The target is a LysR family transcriptional regulator from Paenibacillus, possibly a single domain of it.

Target sequence: MGDIRFGMNKAQIELIVRISEEGSFSKAGGKLNMTQPAVSRAVAAIETELNTVLILRNRKNKLVFTELGELILISFRNILSEFTKIEEFVAAKR

Starting minibinder sequence: PSILERLRERIEAVAAQVPDPRKRRVARVKGNYVLELVAAGAELEAMRVAMEDFVERVLIYVGGEPSEELRRRIAEFEELAGAYLREREAQ

The two are predicted to dock like this:
């Protein structure tokens, strides 16, 4: 059987959500211990995997999410919330 | 031909250098955003950043050392884009 991975992982989803919260690649990178070039490469890989552009750059310190990017961002936040719930369930049993 | 038509030709010549079809499609979306900003008469800094973002994305997708052809196509795009931005700034 082939690989059933979706081609996205939690770290990639966290990166996109962090970028939306921080408003810049540099600030998001700082919070995640990544250089700005590393953030740029990671975003490029994510957009390739999704076959769409999520983030448009038209100023050095301001980001615009595409319409599809805004919808995907909602889903990414929900996915991270589900990961948090799982972690809380596990912690509660300990 | 209009500045938009000339920029479109240069953008397509650059994006065509990305061999992978999925990556090339994404690069083209970035290029189209540049054209949208120019058509809307956007601020010079917005156009400049979007142009730089487009080139950066192509270089990321191609990877490694750019070929002579890619360098030439990027230079042609940057020359036209730069001339346009300078003309706009003078007005």
């Amino acid at each position: 059987m082939g690989d059933i991975r979706f081609g996205m992982n939690k770290a990639q989803i966290e990166l996109i959500v962090r970028i939306s919260e921080e408003g810049s690649f540099s600030k998001a990178g700082g919070k995640l211990n990544m250089t700005q070039p590393a953030v740029s490469r990671a975003v490029a890989a994510i957009e390739t995997e999704l076959n769409t552009v999520l983030i448009l750059r038209n100023r050095k310190n301001k980001l615009v999410f595409t319409e599809l990017g805004e919808l995907i961002l909602i889903s990414f936040r929900n996915i991270l919330s589900e990961f948090t719930k799982i972690e809380e369930f596990v912690a509660a049993k300990r | 031909p209009s500045i938009l038509e000339r920029l479109r030709e240069r953008i397509e010549a650059v994006a065509a250098q990305v061999p992978d079809p999925r990556k090339r499609r994404v690069a083209r979306v970035k290029g189209n955003y540049v054209l949208e900003l120019v058509a809307a008469g956007a601020e010079l800094e917005a156009m400049r950043v979007a142009m730089e973002d487009f080139v950066e994305r192509v270089l990321i997708y191609v990877g490694g050392e750019p070929s002579e052809e890619l360098r030439r196509r990027i230079a042609e795009f940057e020359e036209l884009a730069g001339a346009y931005l300078r003309e706009r700034e003078a007005q």

All structures and binding effects here are computational predictions, not experimental measurements.

## Round 1

Computationally, the binder carrying R25→H, R57→W and Y61→T binds much less favorably than the parent sequence, here the starting design. In the parent, binder R25 hydrogen-bonds to target N51, binder R57 forms a salt bridge with target E47, and binder Y61 hydrogen-bonds to target T48 and the A44 backbone. The variant cannot be placed reliably, so its contacts are unknown, but shorter side chains at 25 and 61 may not reach those partners.

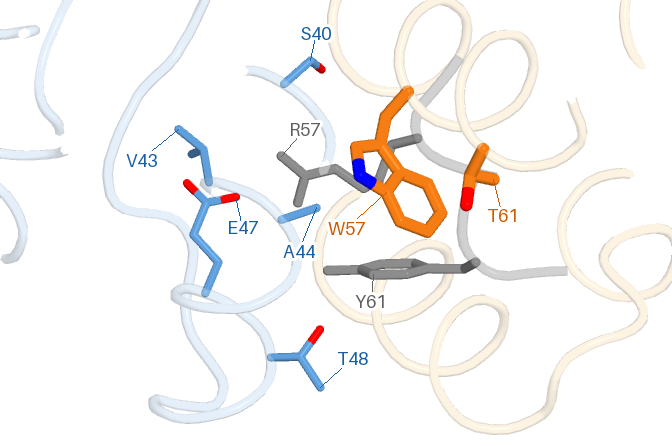
Binder R57→W and Y61→T near target S40, V43, A44, E47 and T48, with old side chains gray, new ones orange and target residues blue. These views use one predicted model apiece and draw its polar contacts as dashes; a bond that most other predictions lack is treated as absent in the text.

## Round 2

With R22→I, V29→I and R57→Q, the complex is likely far looser than with the parent. Binder R22 normally hydrogen-bonds to the backbone of target T48 and E49, which an isoleucine side chain cannot do, while binder V29 rests against target V53. No dependable pose emerges to show which mutation matters.

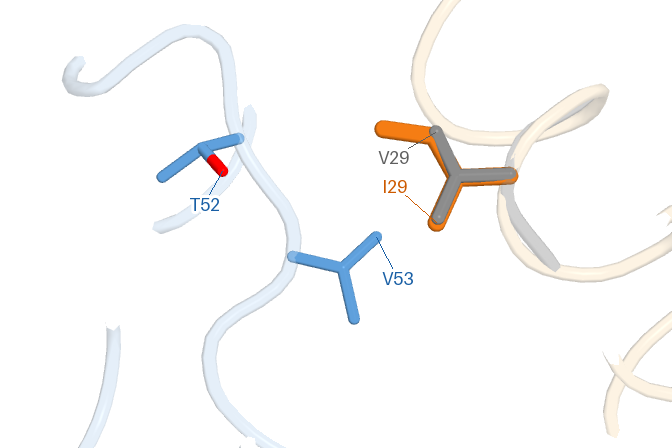
Binder V29→I, overlaid on the parent's pose, near target T52 and V53.

## Round 3

With R25→K and E45→L, predicted binding goes down sharply. Binder E45 only grazes target N58 and K60, whereas binder R25 engages both the side chain and backbone of target N51. Lysine keeps the charge but lacks arginine's broad array of hydrogen-bond donors, a possible cause that the uncertain pose cannot confirm.

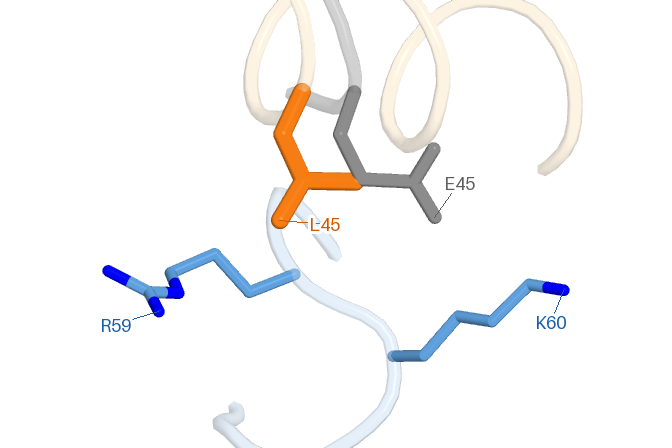
Binder E45→L near target R59 and K60.

## Round 4

The predicted binding call for R22→S, V29→L and R57→H is a large loss. Serine is probably too short to reach the target backbone as binder R22 does, and mostly neutral histidine is a poor partner for target E47. How leucine meets target V53 is unclear, since the model settles on no trustworthy arrangement.

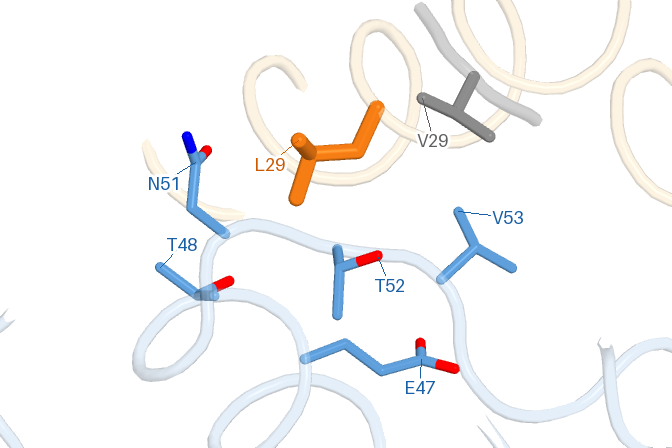
Binder V29→L near target E47, T48, N51, T52 and V53.

## Round 5

The binder carrying R22→T, Y33→K and R57→N is computed to bind far less favorably than the parent. Both arginines give way to short side chains, and the binder loses the ring of Y33, which lies against target L56 and N58 and hydrogen-bonds to the latter. Flexible lysine may cover that loop poorly, though the pose is too uncertain to tell.

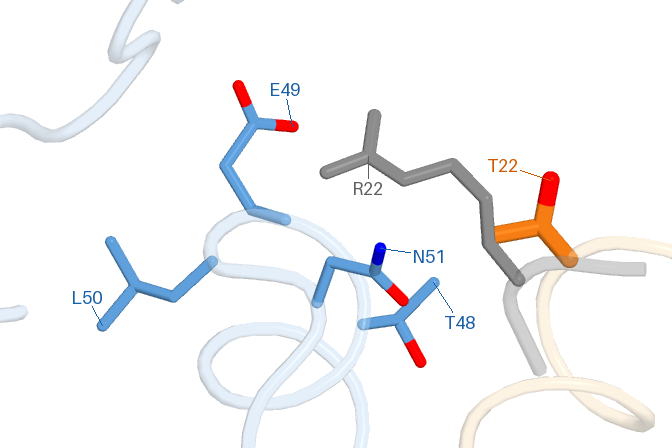
Binder R22→T near target T48, E49, L50 and N51.

## Round 6

The complex bearing V26→K, E56→Y and R57→N is likely much looser than the parent's. Binder V26 sits against target E47, and two salt bridges link binder E56 to target R57 and binder R57 to target E47. The neutral replacements can form neither bridge, and without a credible pose there is no evidence that the lysine compensates.

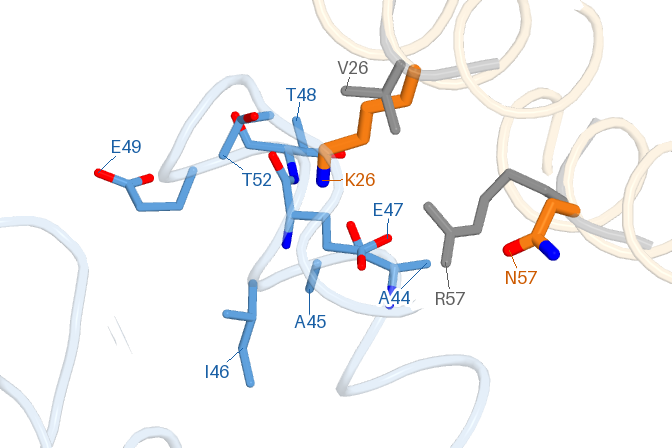
Binder V26→K and R57→N, overlaid on the parent's pose, near target A44 through E49 and T52.

## Round 7

With A15→V and V26→L, modelled binding goes up. Binder position 15 has no lasting target contact before or after. At 26, valine touched target E47, while leucine reaches target T52 and V53, suggesting that the longer nonpolar side chain fits this loop better.

Binder E56 also gains a hydrogen bond to target S40, while binder R22 and Y61 lose theirs to the backbone of target E49 and A44, respectively. Both mutations enter the parent sequence.

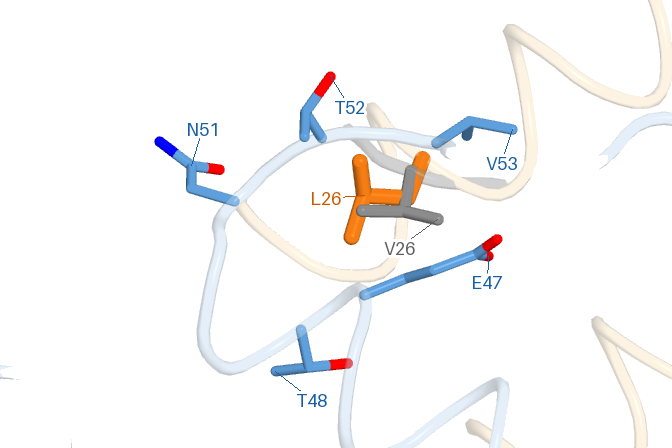
Binder V26→L near target E47, T48, N51, T52 and V53.

## Round 8

For Y33→R, E56→P and R57→Q, the computed call is a heavy loss. Binder E56 had bonded to target S40 and R57; proline can do neither and may distort the binder's third helix. The tyrosine on target L56 and N58 and the salt bridge to target E47 also go, and the variant has no reliable placement.

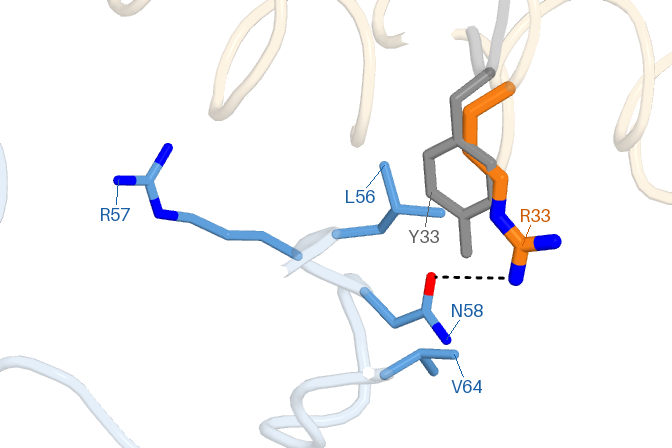
Binder Y33→R near target L56, R57, N58 and V64.

## Round 9

Computationally, the binder carrying I60→E and Y61→V compares very unfavorably with the parent. Binder I60 and Y61 lie along a target helix, covering S40, R41 and A44. A charge at 60 and a smaller residue at 61 may spoil that coverage, although the new pose is unresolved.

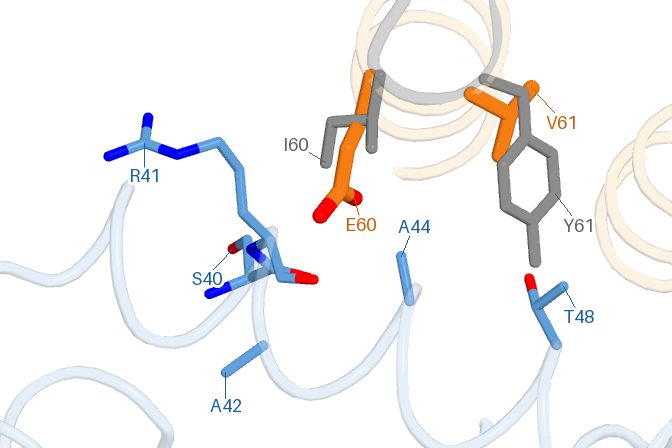
Binder I60→E and Y61→V, overlaid on the parent's pose, near target S40, R41, A42, A44 and T48.

## Round 10

With K23→M and R57→K, the complex is likely far looser than with the parent. Binder K23 leans on target T48, and binder R57 on target A44 and E47. Methionine roughly preserves length at 23 and lysine preserves charge at 57, yet no convincing pose results, leaving the cause unexplained.

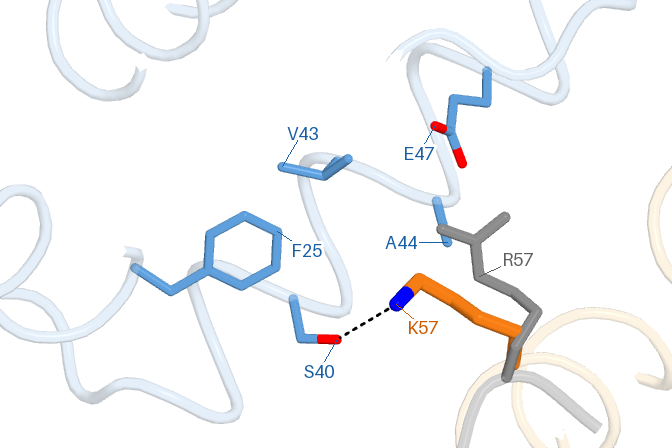
Binder R57→K near target F25, S40, V43, A44 and E47.

## Round 11

With L26→N and Y33→F, predicted binding falls steeply. Binder N26 still touches target T52 and V53 and adds a hydrogen bond to the target E47 backbone. Binder F33 stays against target L56 and N58 but lacks the hydroxyl that bonded to N58. Losing that bond, placing a polar amide beside a valine, or both may outweigh the new bond.

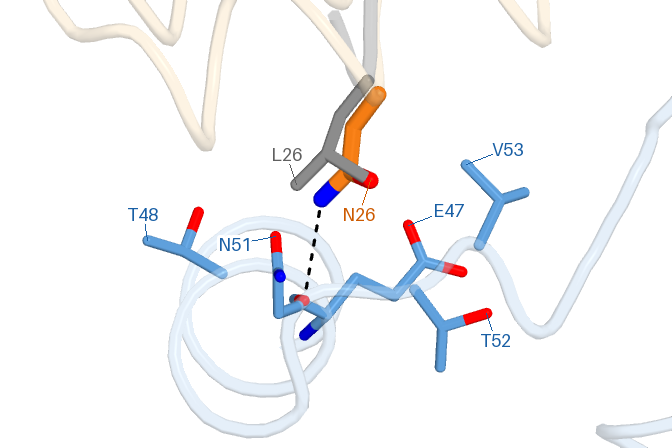
Binder L26→N near target E47, T48, N51, T52 and V53.

## Round 12

The modelled call for A46→D and Y61→M is a loss. Binder D46 touches target N58 just as alanine did. Methionine at 61, however, keeps neither the tyrosine's contact with target A44 nor its hydrogen bond to target T48, making it the more visible suspect.

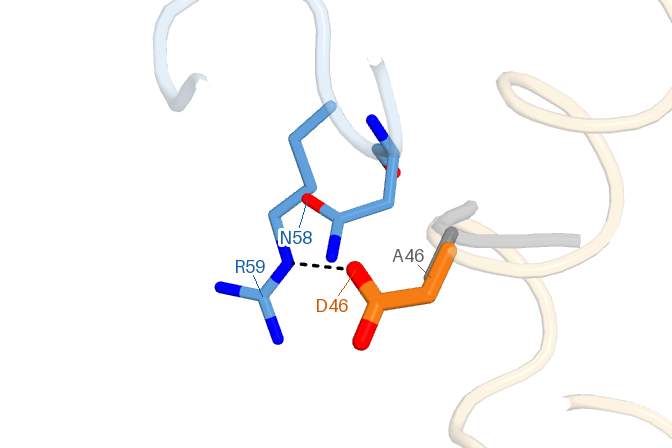
Binder A46→D near target N58 and R59.

## Round 13

The binder carrying K23→R, K30→F and E56→F is predicted to bind much less favorably than the parent. Binder R23 stays on target T48. Binder F30 trades a hydrogen bond to the target I55 backbone for contact with V53 and L56, and binder F56 trades its bonds to target S40 and R57 for contact with S40 and R41.

Binder Y33 shifts from target N58's side chain to backbone bonds with target R57 and N58, and binder L26 leaves target V53. The added rings apparently do not repay these changes.

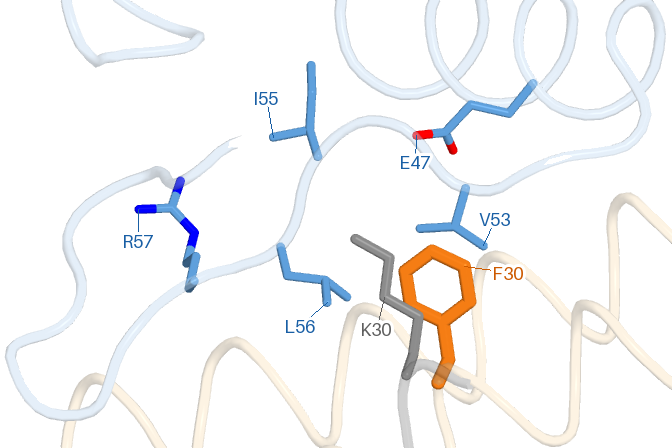
Binder K30→F near target E47, V53, I55, L56 and R57.

## Round 14

The complex bearing R25→N, E56→Y and Y61→N is likely looser than the parent's. Neither asparagine holds a target contact, so the hydrogen bonds to target N51 and T48 disappear. Binder Y56 merely rests on target S40, and target R57 loses its salt bridges to both binder E56 and D53, plausibly adding to the cost.

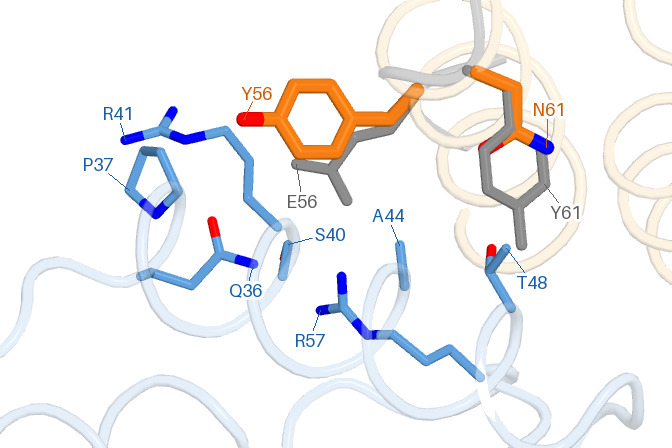
Binder E56→Y and Y61→N near target Q36, P37, S40, R41, A44, T48 and R57.

## Round 15

With K30→R, A46→Q and R57→F, computed binding goes up. Binder F57 gives up the salt bridge to target E47 but spreads from target A44 onto F25, S40 and V43, a largely nonpolar patch. Binder R30 takes over the bridge to E47 while keeping the hydrogen bond to the target I55 backbone.

Binder Q46 reaches target R59 as well as N58, and binder L26 adds contact with target E47. Moving the charge to 30 may free 57 to cover the patch, though no mutation is tested alone. All three join the parent sequence.

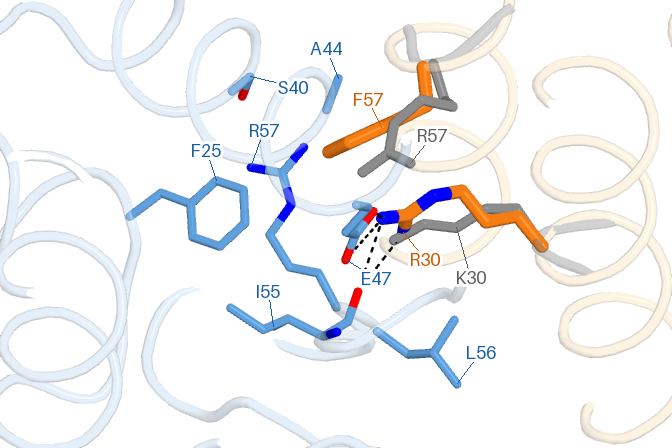
Binder R57→F and K30→R near target F25, S40, A44, E47, I55, L56 and R57.

## Round 16

The predicted call for L44→P, V49→I and E68→P is a gain. Binder I49 meets the same target residues as valine, R57, N58 and R59, while binder Q46 slips off N58. Neither position 44 nor 68 has a persistent target contact, before or after.

The contacts do not explain this gain. Isoleucine may fill the space more snugly, or the prolines may stabilize the starts of their helices. All three are carried forward.

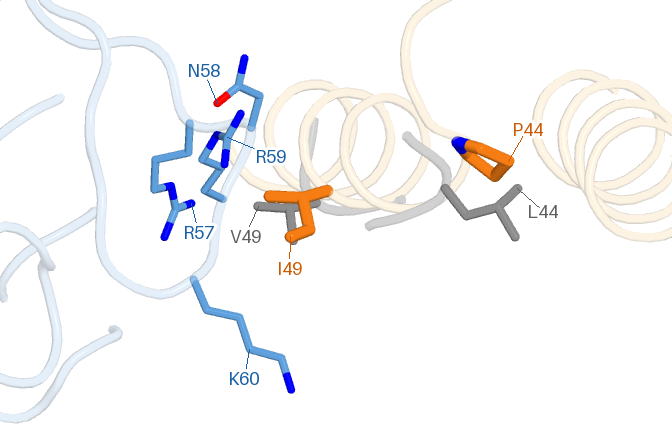
Binder V49→I and L44→P near target R57, N58, R59 and K60.

## Round 17

Computationally, the binder carrying I49→D, F57→Y and Y61→T binds far less favorably than the parent. Binder D49 keeps only target N58, and binder T61 loses hold of target A44. Binder Y57 leaves target F25 and V43 and only brushes A44, E47 and T48, perhaps because its hydroxyl suits the nonpolar patch poorly. Hydrogen bonds from binder Y33 to target N58 and from binder E56 to target Q36, present in the current parent, also vanish.

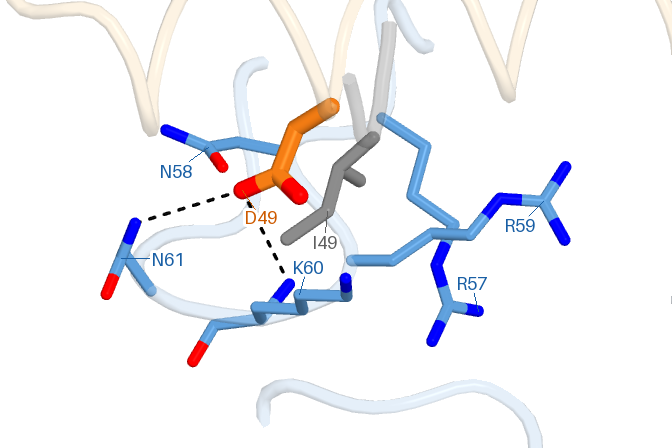
Binder I49→D near target R57, N58, R59, K60 and N61.

## Round 18

With Y33→F, A40→S and F57→K, the complex is likely much looser than with the parent. Binder F33 retains target L56 but loses N58, and binder position 40 stays off the interface. Binder K57 touches target A44 and hydrogen-bonds to target S40 but abandons F25 and V43, probably a poor exchange. Binder E56 again loses target Q36.

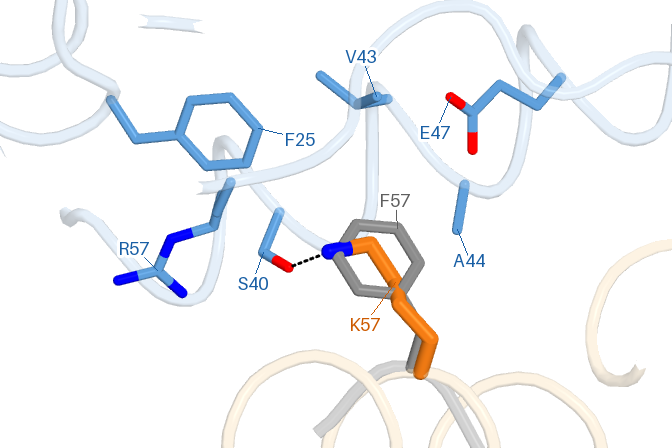
Binder F57→K near target F25, S40, V43, A44, E47 and R57.

## Round 19

With K23→R, L26→I and L37→Y, predicted binding drops sharply. Binder R23 only skims target T48, and position 37 swaps a faint touch on target N58 for one on L56. Binder I26 keeps target T48 and adds N51 but loses E47, T52 and V53, suggesting that leucine's branching matters.

Binder R30 and Y33 pick up target V53 and T66, respectively, but the hydrogen bonds to target N58 and Q36 are lost. The parent stands.

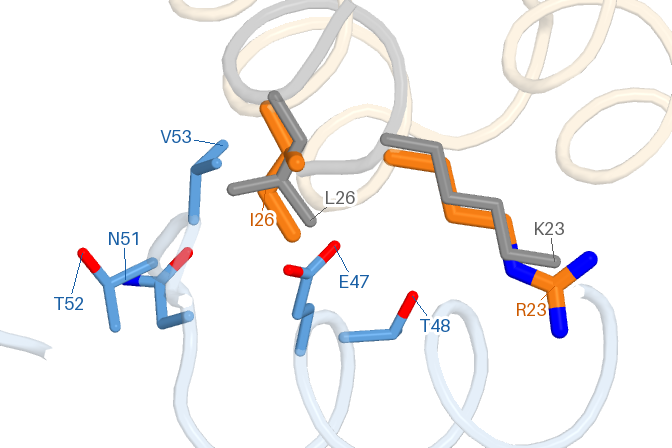
Binder L26→I and K23→R near target E47, T48, N51, T52 and V53.

## What the predictions favor

The best design comes from round 16 and is predicted, with a confidently modelled interface, to bind far better than the start. It carries A15→V, V26→L, K30→R, L44→P, A46→Q, V49→I, R57→F and E68→P.

Final sequence: PSILERLRERIEAVVAQVPDPRKRRLARVRGNYVLELVAAGAEPEQMRIAMEDFVEFVLIYVGGEPSPELRRRIAEFEELAGAYLREREAQ

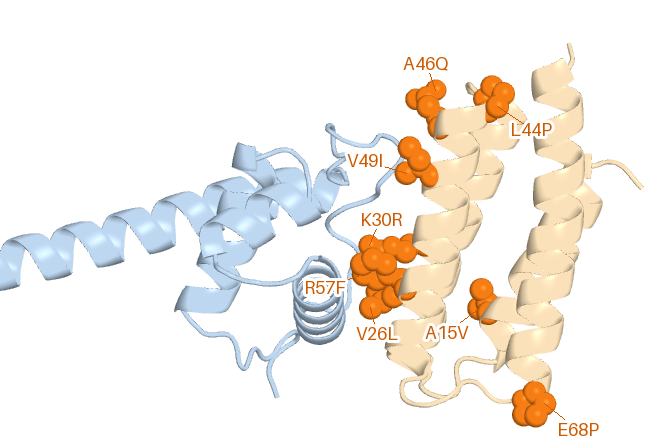
The final complex, with the target pale blue, the binder pale orange and side chains that differ from the start as orange spheres.

Since mutations always come in groups, preferences at individual positions are inferences. On the binder's second helix, the predictions favor leucine at 26 and valine at 29 against target V53, and tyrosine at 33 to cover target L56 and hydrogen-bond to N58. Arginines at 22, 25 and 30 reach the target backbone at T48 and E49, N51 and I55, respectively, with the one at 30 also pairing with target E47.

On the third helix, they favor phenylalanine at 57 against target F25, V43 and A44, isoleucine at 49 along target R57 to R59, and isoleucine at 60 and tyrosine at 61 along the target helix. Acidic side chains at binder 53 and 56 pair with target R57.

The modelled losses argue against shortening binder 22, 25 or 61, removing the hydroxyl at 33 or the acid at 56, and putting polar groups at 26, 49, 57 or 60. Even close substitutes, such as isoleucine at 26 or tyrosine at 57, appear only in designs predicted to bind much more weakly.